User: How does this minibinder sit on the head-tail adaptor protein from Parvularcula marina?

Target: MISSLRDRLTLLSPVRTADAGGGYEVSYTPKATVAARGTSLSGARRPLADRDIPVRRRRFVLRYRDDLIFEMRLTHQDTTYQITDIQEDEQRRFHTVTAEELRP

Starting design: DDFSMAEAKELAKSEDAYNAYYGYMSIIESGNPKQAKEARKGLKKLAKAHPKVVANLDRHYREVEERRRRAR

A model of the two together, with the target as the first chain:
Amino acid sequence: MISSLRDRLTLLSPVRTADAGGGYEVSYTPKATVAARGTSLSGARRPLADRDIPVRRRRFVLRYRDDLIFEMRLTHQDTTYQITDIQEDEQRRFHTVTAEELRP
Amino acid sequence: DDFSMAEAKELAKSEDAYNAYYGYMSIIESGNPKQAKEARKGLKKLAKAHPKVVANLDRHYREVEERRRRAR
């Protein structure tokens, strides 16, 4: 179990800044770098259906923390991901996070 | 345990309260009595600096243990 959290995952928090037009701009700042276990889900098949493209997906297992929210982003090995699912492993006190690569 | 003693010590030094909590807890669980005593002192300091975080993590831990006990 100890070696299974070999990945390092940076949690990015959203920051809202008011703009001059009465709306706001969202930027992302590092919140913490945590130990995690990453597993690739990009082995999913590229659909032959019309115009679907491959979606790089990963699953990250990390220790429970109550400040983890869907609006965060994740950075792993210089790739940024958006969170699509957050689940808790009640028996082991872990989050299981599913994330998809975010293209610029 | 998810961390070696070396990893636990590094987490305990983290400025992130969640990392620090898990570092101290790992040392308490796996360290010798001297290391565990020092880690408990560190955890008390963390609780004073981040009382909501530590309280929430302690509550979560107790709830998990209660569910495990009842499931037997």

Model: The structures and binding effects here are all computed predictions, not measurements. The binder's opening loop meets target L5, R63 and F94. Its second helix and the preceding loop cover target A32, T33 and R63 through D67, while its fourth helix runs past target Y64 and D66 toward E90, Q91 and R93.

User: What do the binder mutations F3→K, Y18→R and V64→F do?

Model: The variant is expected to be a much weaker binder, with no reliable pose. F3 rests against target L5 and R63, V64 against E90 and R93, and Y18 hydrogen-bonds to target D66. Adding positive charges beside the target's arginines may be costly.

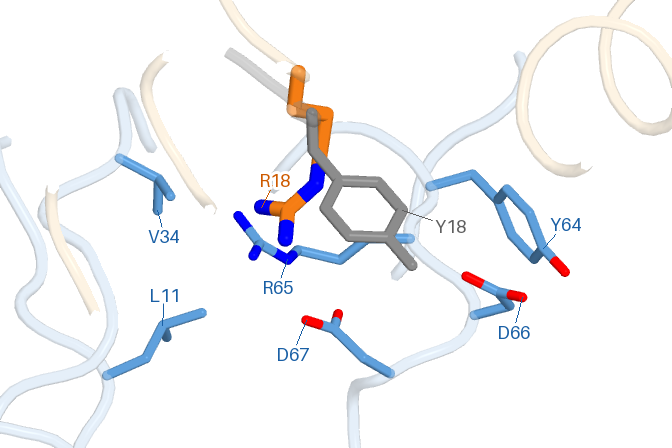
Y18→R overlaid on the parent pose near target R65, D66 and D67, with the old side chain gray, the new orange and target residues blue. Here and below, any dashes link polar atoms that lie close in one sampled model; the text follows the consensus of the predictions, so the two can differ.

User: What about D1→S and R68→K?

Model: This is expected to be a stronger binder and becomes the parent sequence. Position 1 hardly touches the target either way, and K68 gives up the arginine's hydrogen bond to the target Q91 backbone. Elsewhere, binder H60 gains a hydrogen bond to the target R92 backbone, and Y61 to target R63, so the fourth helix may settle better.

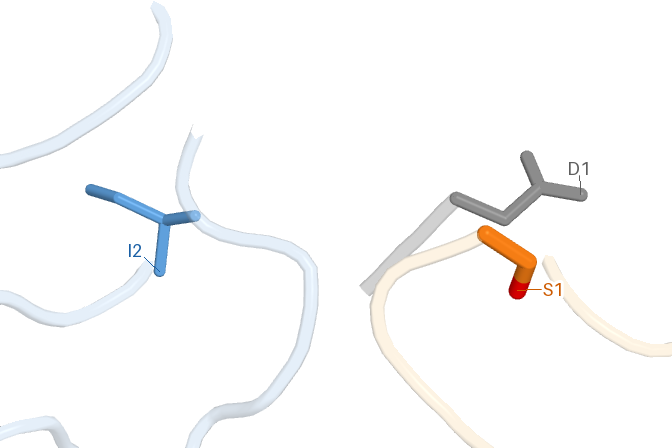
D1→S beside target I2.

User: And E7→M, D16→S and Y18→E?

Model: A much weaker binder is expected, without a dependable pose. E7 only grazes target R8, but serine cannot keep D16's salt bridge to target R65. Glutamate also replaces Y18's ring with a negative charge near target D66 and D67, which probably repel it.

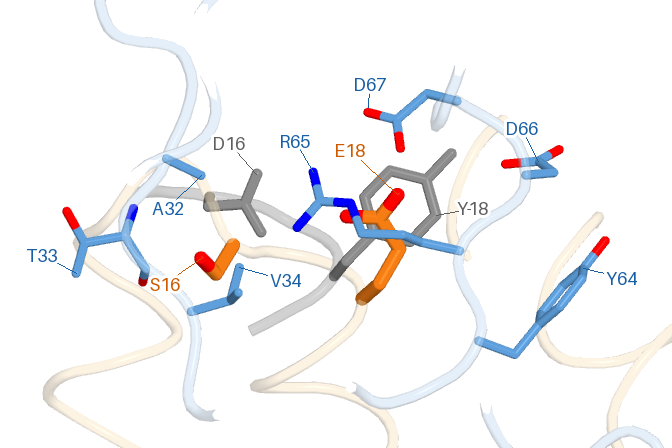
Y18→E and D16→S overlaid on the parent pose near target A32, R65, D66 and D67.

User: How do E7→M and N56→Q fare?

Model: They are expected to make a far weaker binder, with no clear placement. Binder N56 hydrogen-bonds to target D66, and the longer glutamine may not fit that geometry, though this step cannot separate the mutations.

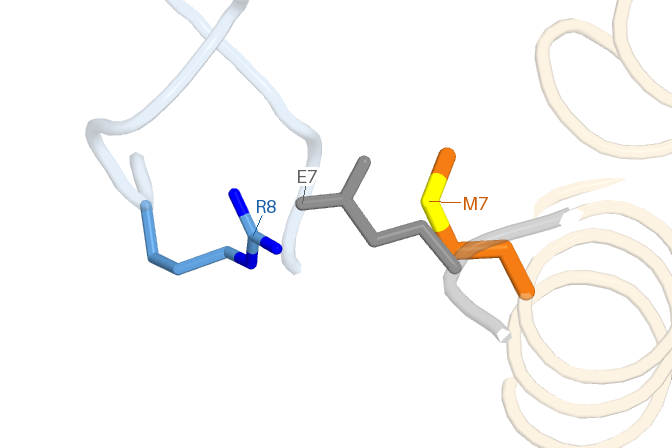
E7→M overlaid on the parent pose beside target R8.

User: What follows from Y18→R and N56→F?

Model: Expect a much weaker binder, lacking a trustworthy pose. Both original residues hydrogen-bond to target D66. Phenylalanine cannot do so, and arginine, despite its complementary charge, may not replace the tyrosine's packing.

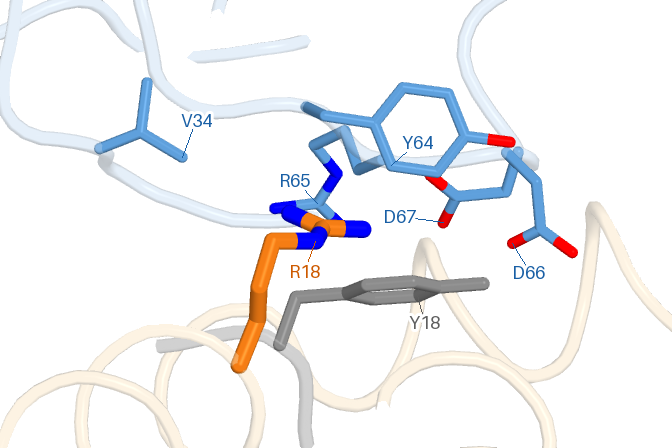
Y18→R overlaid on the parent pose near target R65, D66 and D67.

User: Suppose the mutations are E7→D, L57→T and H60→N?

Model: That is expected to be a far weaker binder, and its pose is uncertain. Position 7 has little contact to lose, but L57 and H60 both lie against target Y64. Smaller polar side chains probably cover that ring poorly.

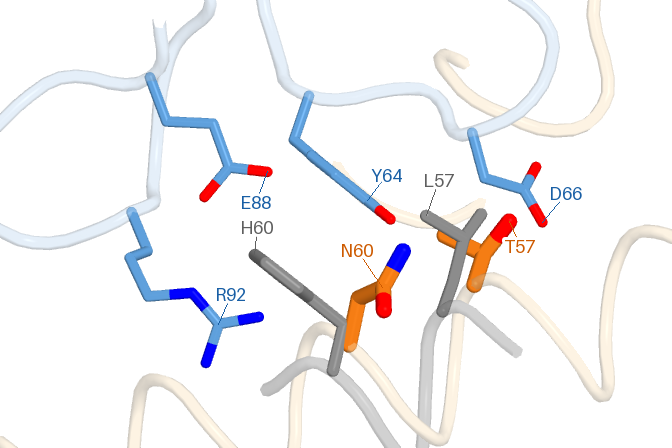
H60→N and L57→T overlaid on the parent pose near target Y64 and R92.

User: What about E7→M, A20→K and Y61→V?

Model: Together they are expected to give a stronger binder, the new parent sequence. Where glutamate only brushed target R8, methionine packs against R6, R8 and A35, plausibly because its flexible, nonpolar chain suits alanine and the arginine stems. Position 20 has no lasting contact either way, and V61 loses the hydrogen bond to target R63. Binder D2 gains a backbone hydrogen bond with target L5 and a salt bridge to R93. No mutation earns sole credit, but methionine's presence here casts suspicion on its earlier companions, notably N56→Q.

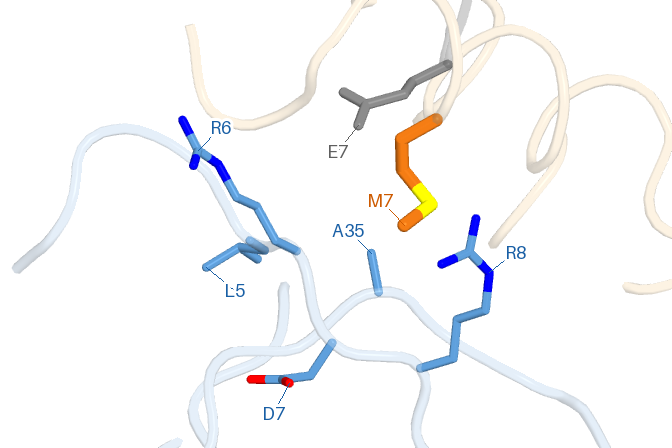
E7→M among target R6, R8 and A35.

User: And D16→W, H60→Y and R67→N?

Model: The prediction is a much weaker binder with no settled pose. Tryptophan cannot form the salt bridge to target R65. The other mutations probably disturb H60's hydrogen bond to the target R92 backbone and R67's to that of Q91.

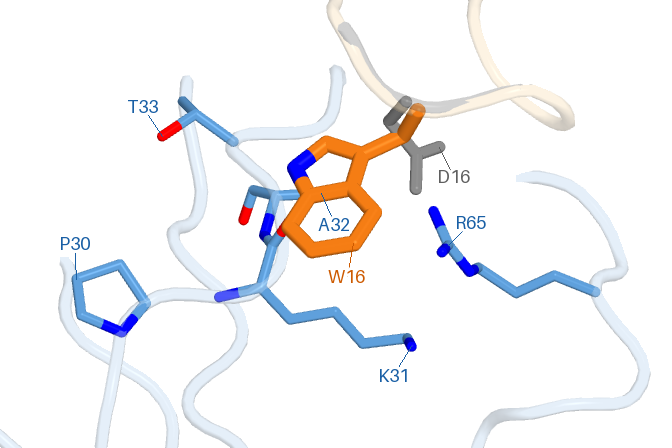
D16→W overlaid on the parent pose near target A32 and R65.

User: How about D2→L, S4→T and N19→H?

Model: This variant is expected to be a far weaker binder and finds no convincing pose. Binder S4 is peripheral, but leucine cannot keep D2's salt bridges to target R63 and R93. Histidine may also be too bulky for N19's hydrogen bond to the target T33 backbone.

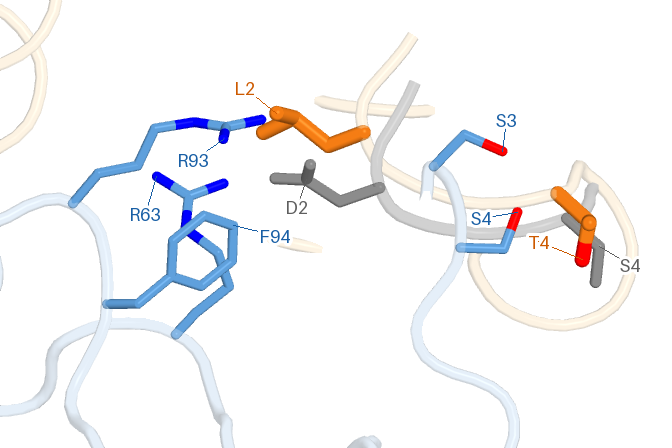
D2→L and S4→T overlaid on the parent pose near target R63, R93 and F94.

User: What do E10→P, E63→Y and R67→I do?

Model: They are expected to yield a much weaker binder. Proline removes E10's salt bridge to target R8 and may distort the first helix. Binder Y63 gains packing against target R92, while I67 still touches target Q91 but loses the hydrogen bond to its backbone.

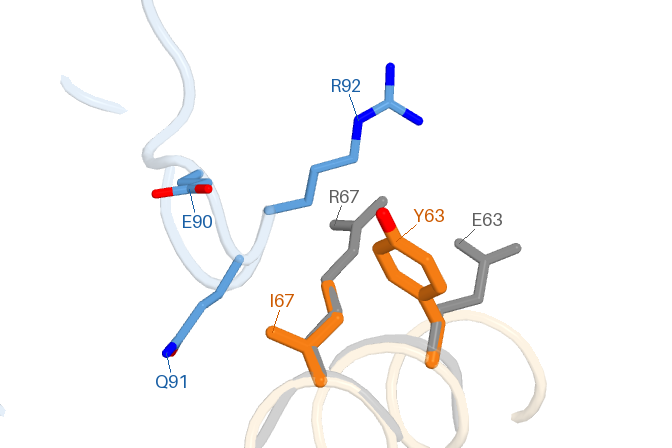
R67→I and E63→Y near target E90, Q91 and R92.

User: And Y22→E, E63→P and V64→E?

Model: A far weaker binder is expected, with an unresolved pose. Binder Y22 lies against target R63 and Y64 and hydrogen-bonds to the latter's backbone, a combination glutamate is unlikely to reproduce. Proline may kink the fourth helix, next to where binder V64 meets target R93.

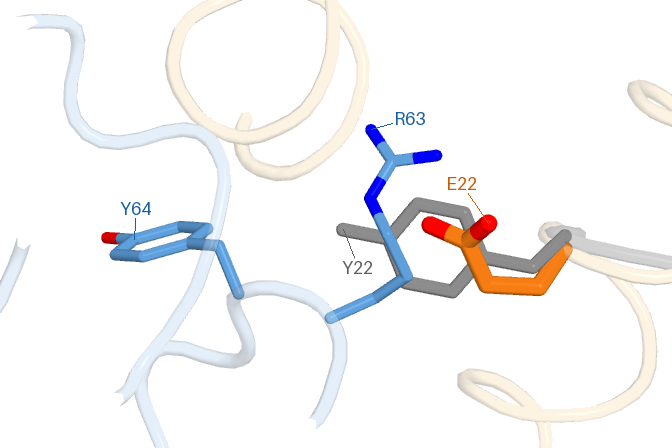
Y22→E overlaid on the parent pose beside target R63 and Y64.

User: What happens with D2→E, Y22→D and V64→Q?

Model: This is expected to be a much weaker binder, with no reliable placement. Y22's ring is gone, and a polar side chain replaces the valine against target R93. Glutamate keeps D2's charge, but its length may misalign the salt bridges.

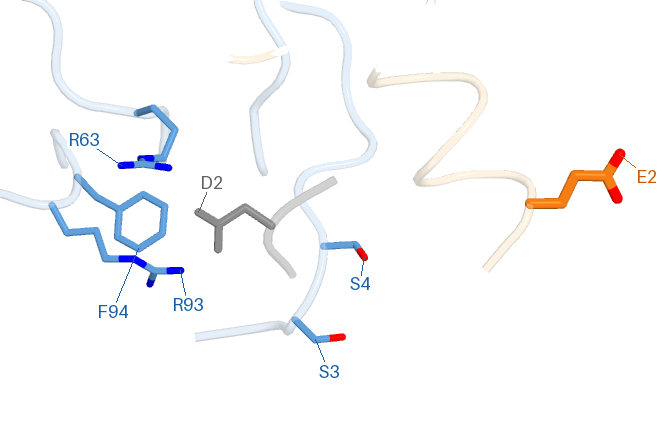
D2→E overlaid on the parent pose near target R63, R93 and F94.

User: What about D2→E, L11→A and L57→F?

Model: Expect a far weaker binder. E2 keeps none of the aspartate's contacts, A11 loses a faint touch on target A35, and F57 leaves target Y64. Binder F3, Y18 and H60 also lose packing, suggesting a widely loosened interface.

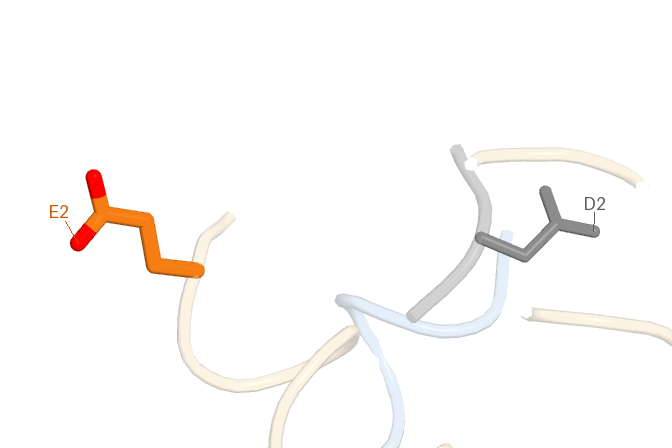
D2→E, with the old binder overlaid on the new pose and no target residue close enough to draw.

User: And D16→Q with N56→Y?

Model: The pair is expected to make a much weaker binder, in a different pose. The links to target R65 and D66 vanish. Q16 merely grazes target E25, while Y56 lies against target R46 and P47 and hydrogen-bonds to E100. The original residues may help hold the binder at its site.

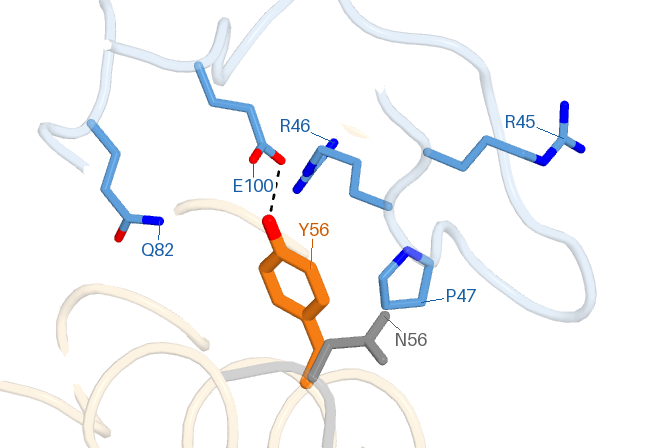
N56→Y near target R46, P47 and E100, with the old binder overlaid on the new pose.

User: How do E10→D and N19→D fare?

Model: A weaker binder is expected. D10 loses the salt bridge to target R8, probably for lack of reach. D19 trades the hydrogen bond with the target T33 backbone for one with A35's, and packs against V34.

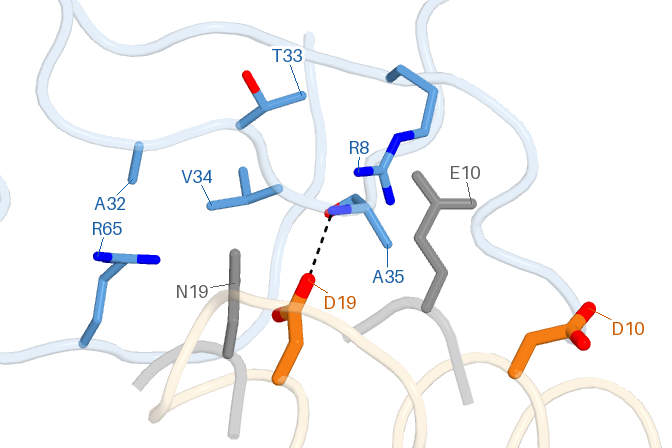
N19→D and E10→D near target R8, T33, V34 and A35.

User: What about Y18→N, N19→F and H60→I?

Model: These are expected to give a far weaker binder, without a credible pose. Asparagine is probably too small to span target R65 through D67. The nonpolar side chains at 19 and 60 cannot hydrogen-bond to the target T33 and R92 backbones.

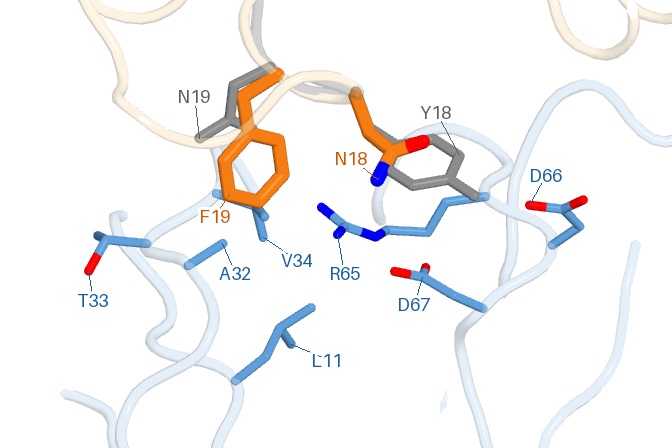
N19→F and Y18→N overlaid on the parent pose near target T33, R65 and D66.

User: And L57→F with E63→Q?

Model: This is expected to be a weaker binder. Binder position 63 has no persistent contact either way, while F57 only skims target Y64. Binder H60 loses its packing there too, Y18 its packing on target D66, and D2 its salt bridge to target R93. Both variants with F57 suggest that the bulkier ring fits less well than leucine.

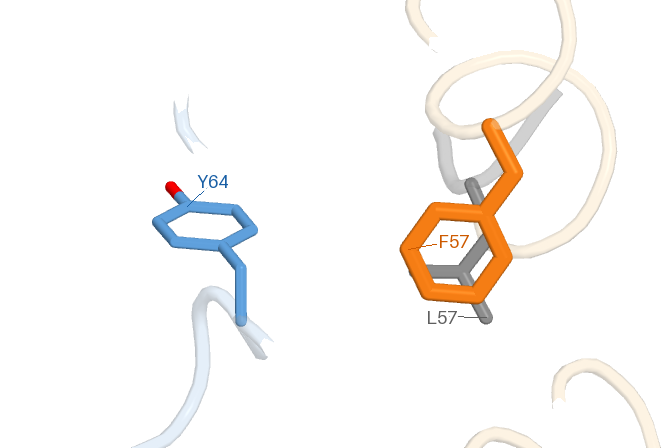
L57→F beside target Y64.

User: Which design is best overall?

Model: The one carrying D1→S, E7→M, A20→K, Y61→V and R68→K, expected to be a much stronger binder than the start, with a confidently modelled interface.

Final design: SDFSMAMAKELAKSEDAYNKYYGYMSIIESGNPKQAKEARKGLKKLAKAHPKVVANLDRHVREVEERKRRAR

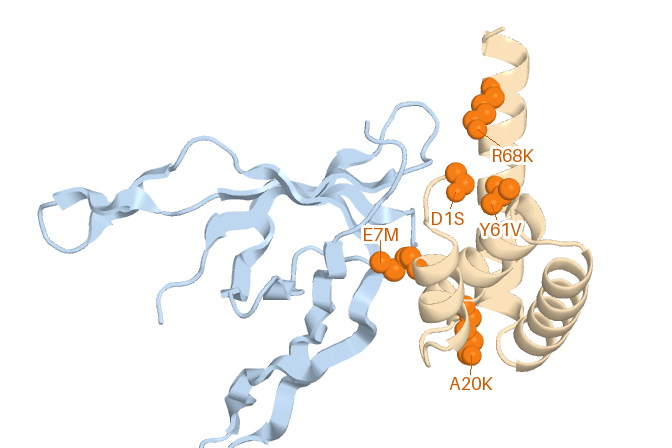
The final complex, target pale blue and binder pale orange, with side chains that differ from the start as orange spheres.

User: What does this target want from a binder?

Model: The mutations come in groups, so single preferences are inferences. The predictions favor acids facing the target's arginines: binder D2 for R63 and R93, E10 for R8, and D16 for R65. They favor tyrosines at binder 18 and 22, which both pack and hydrogen-bond along target R63 through D67. Nonpolar side chains suit binder F3 by target L5, M7 by R6, R8 and A35, L57 by Y64, and V64 by R93. Polar ones suit binder N56 at target D66, and N19, H60 and R67 at the target T33, R92 and Q91 backbones.

The predictions argue against removing the tyrosine rings, neutralizing those acids or putting proline in the helices. Even changing an acid's length, or adding bulk at binder 19, 56 or 57, appears only in variants expected to bind more weakly.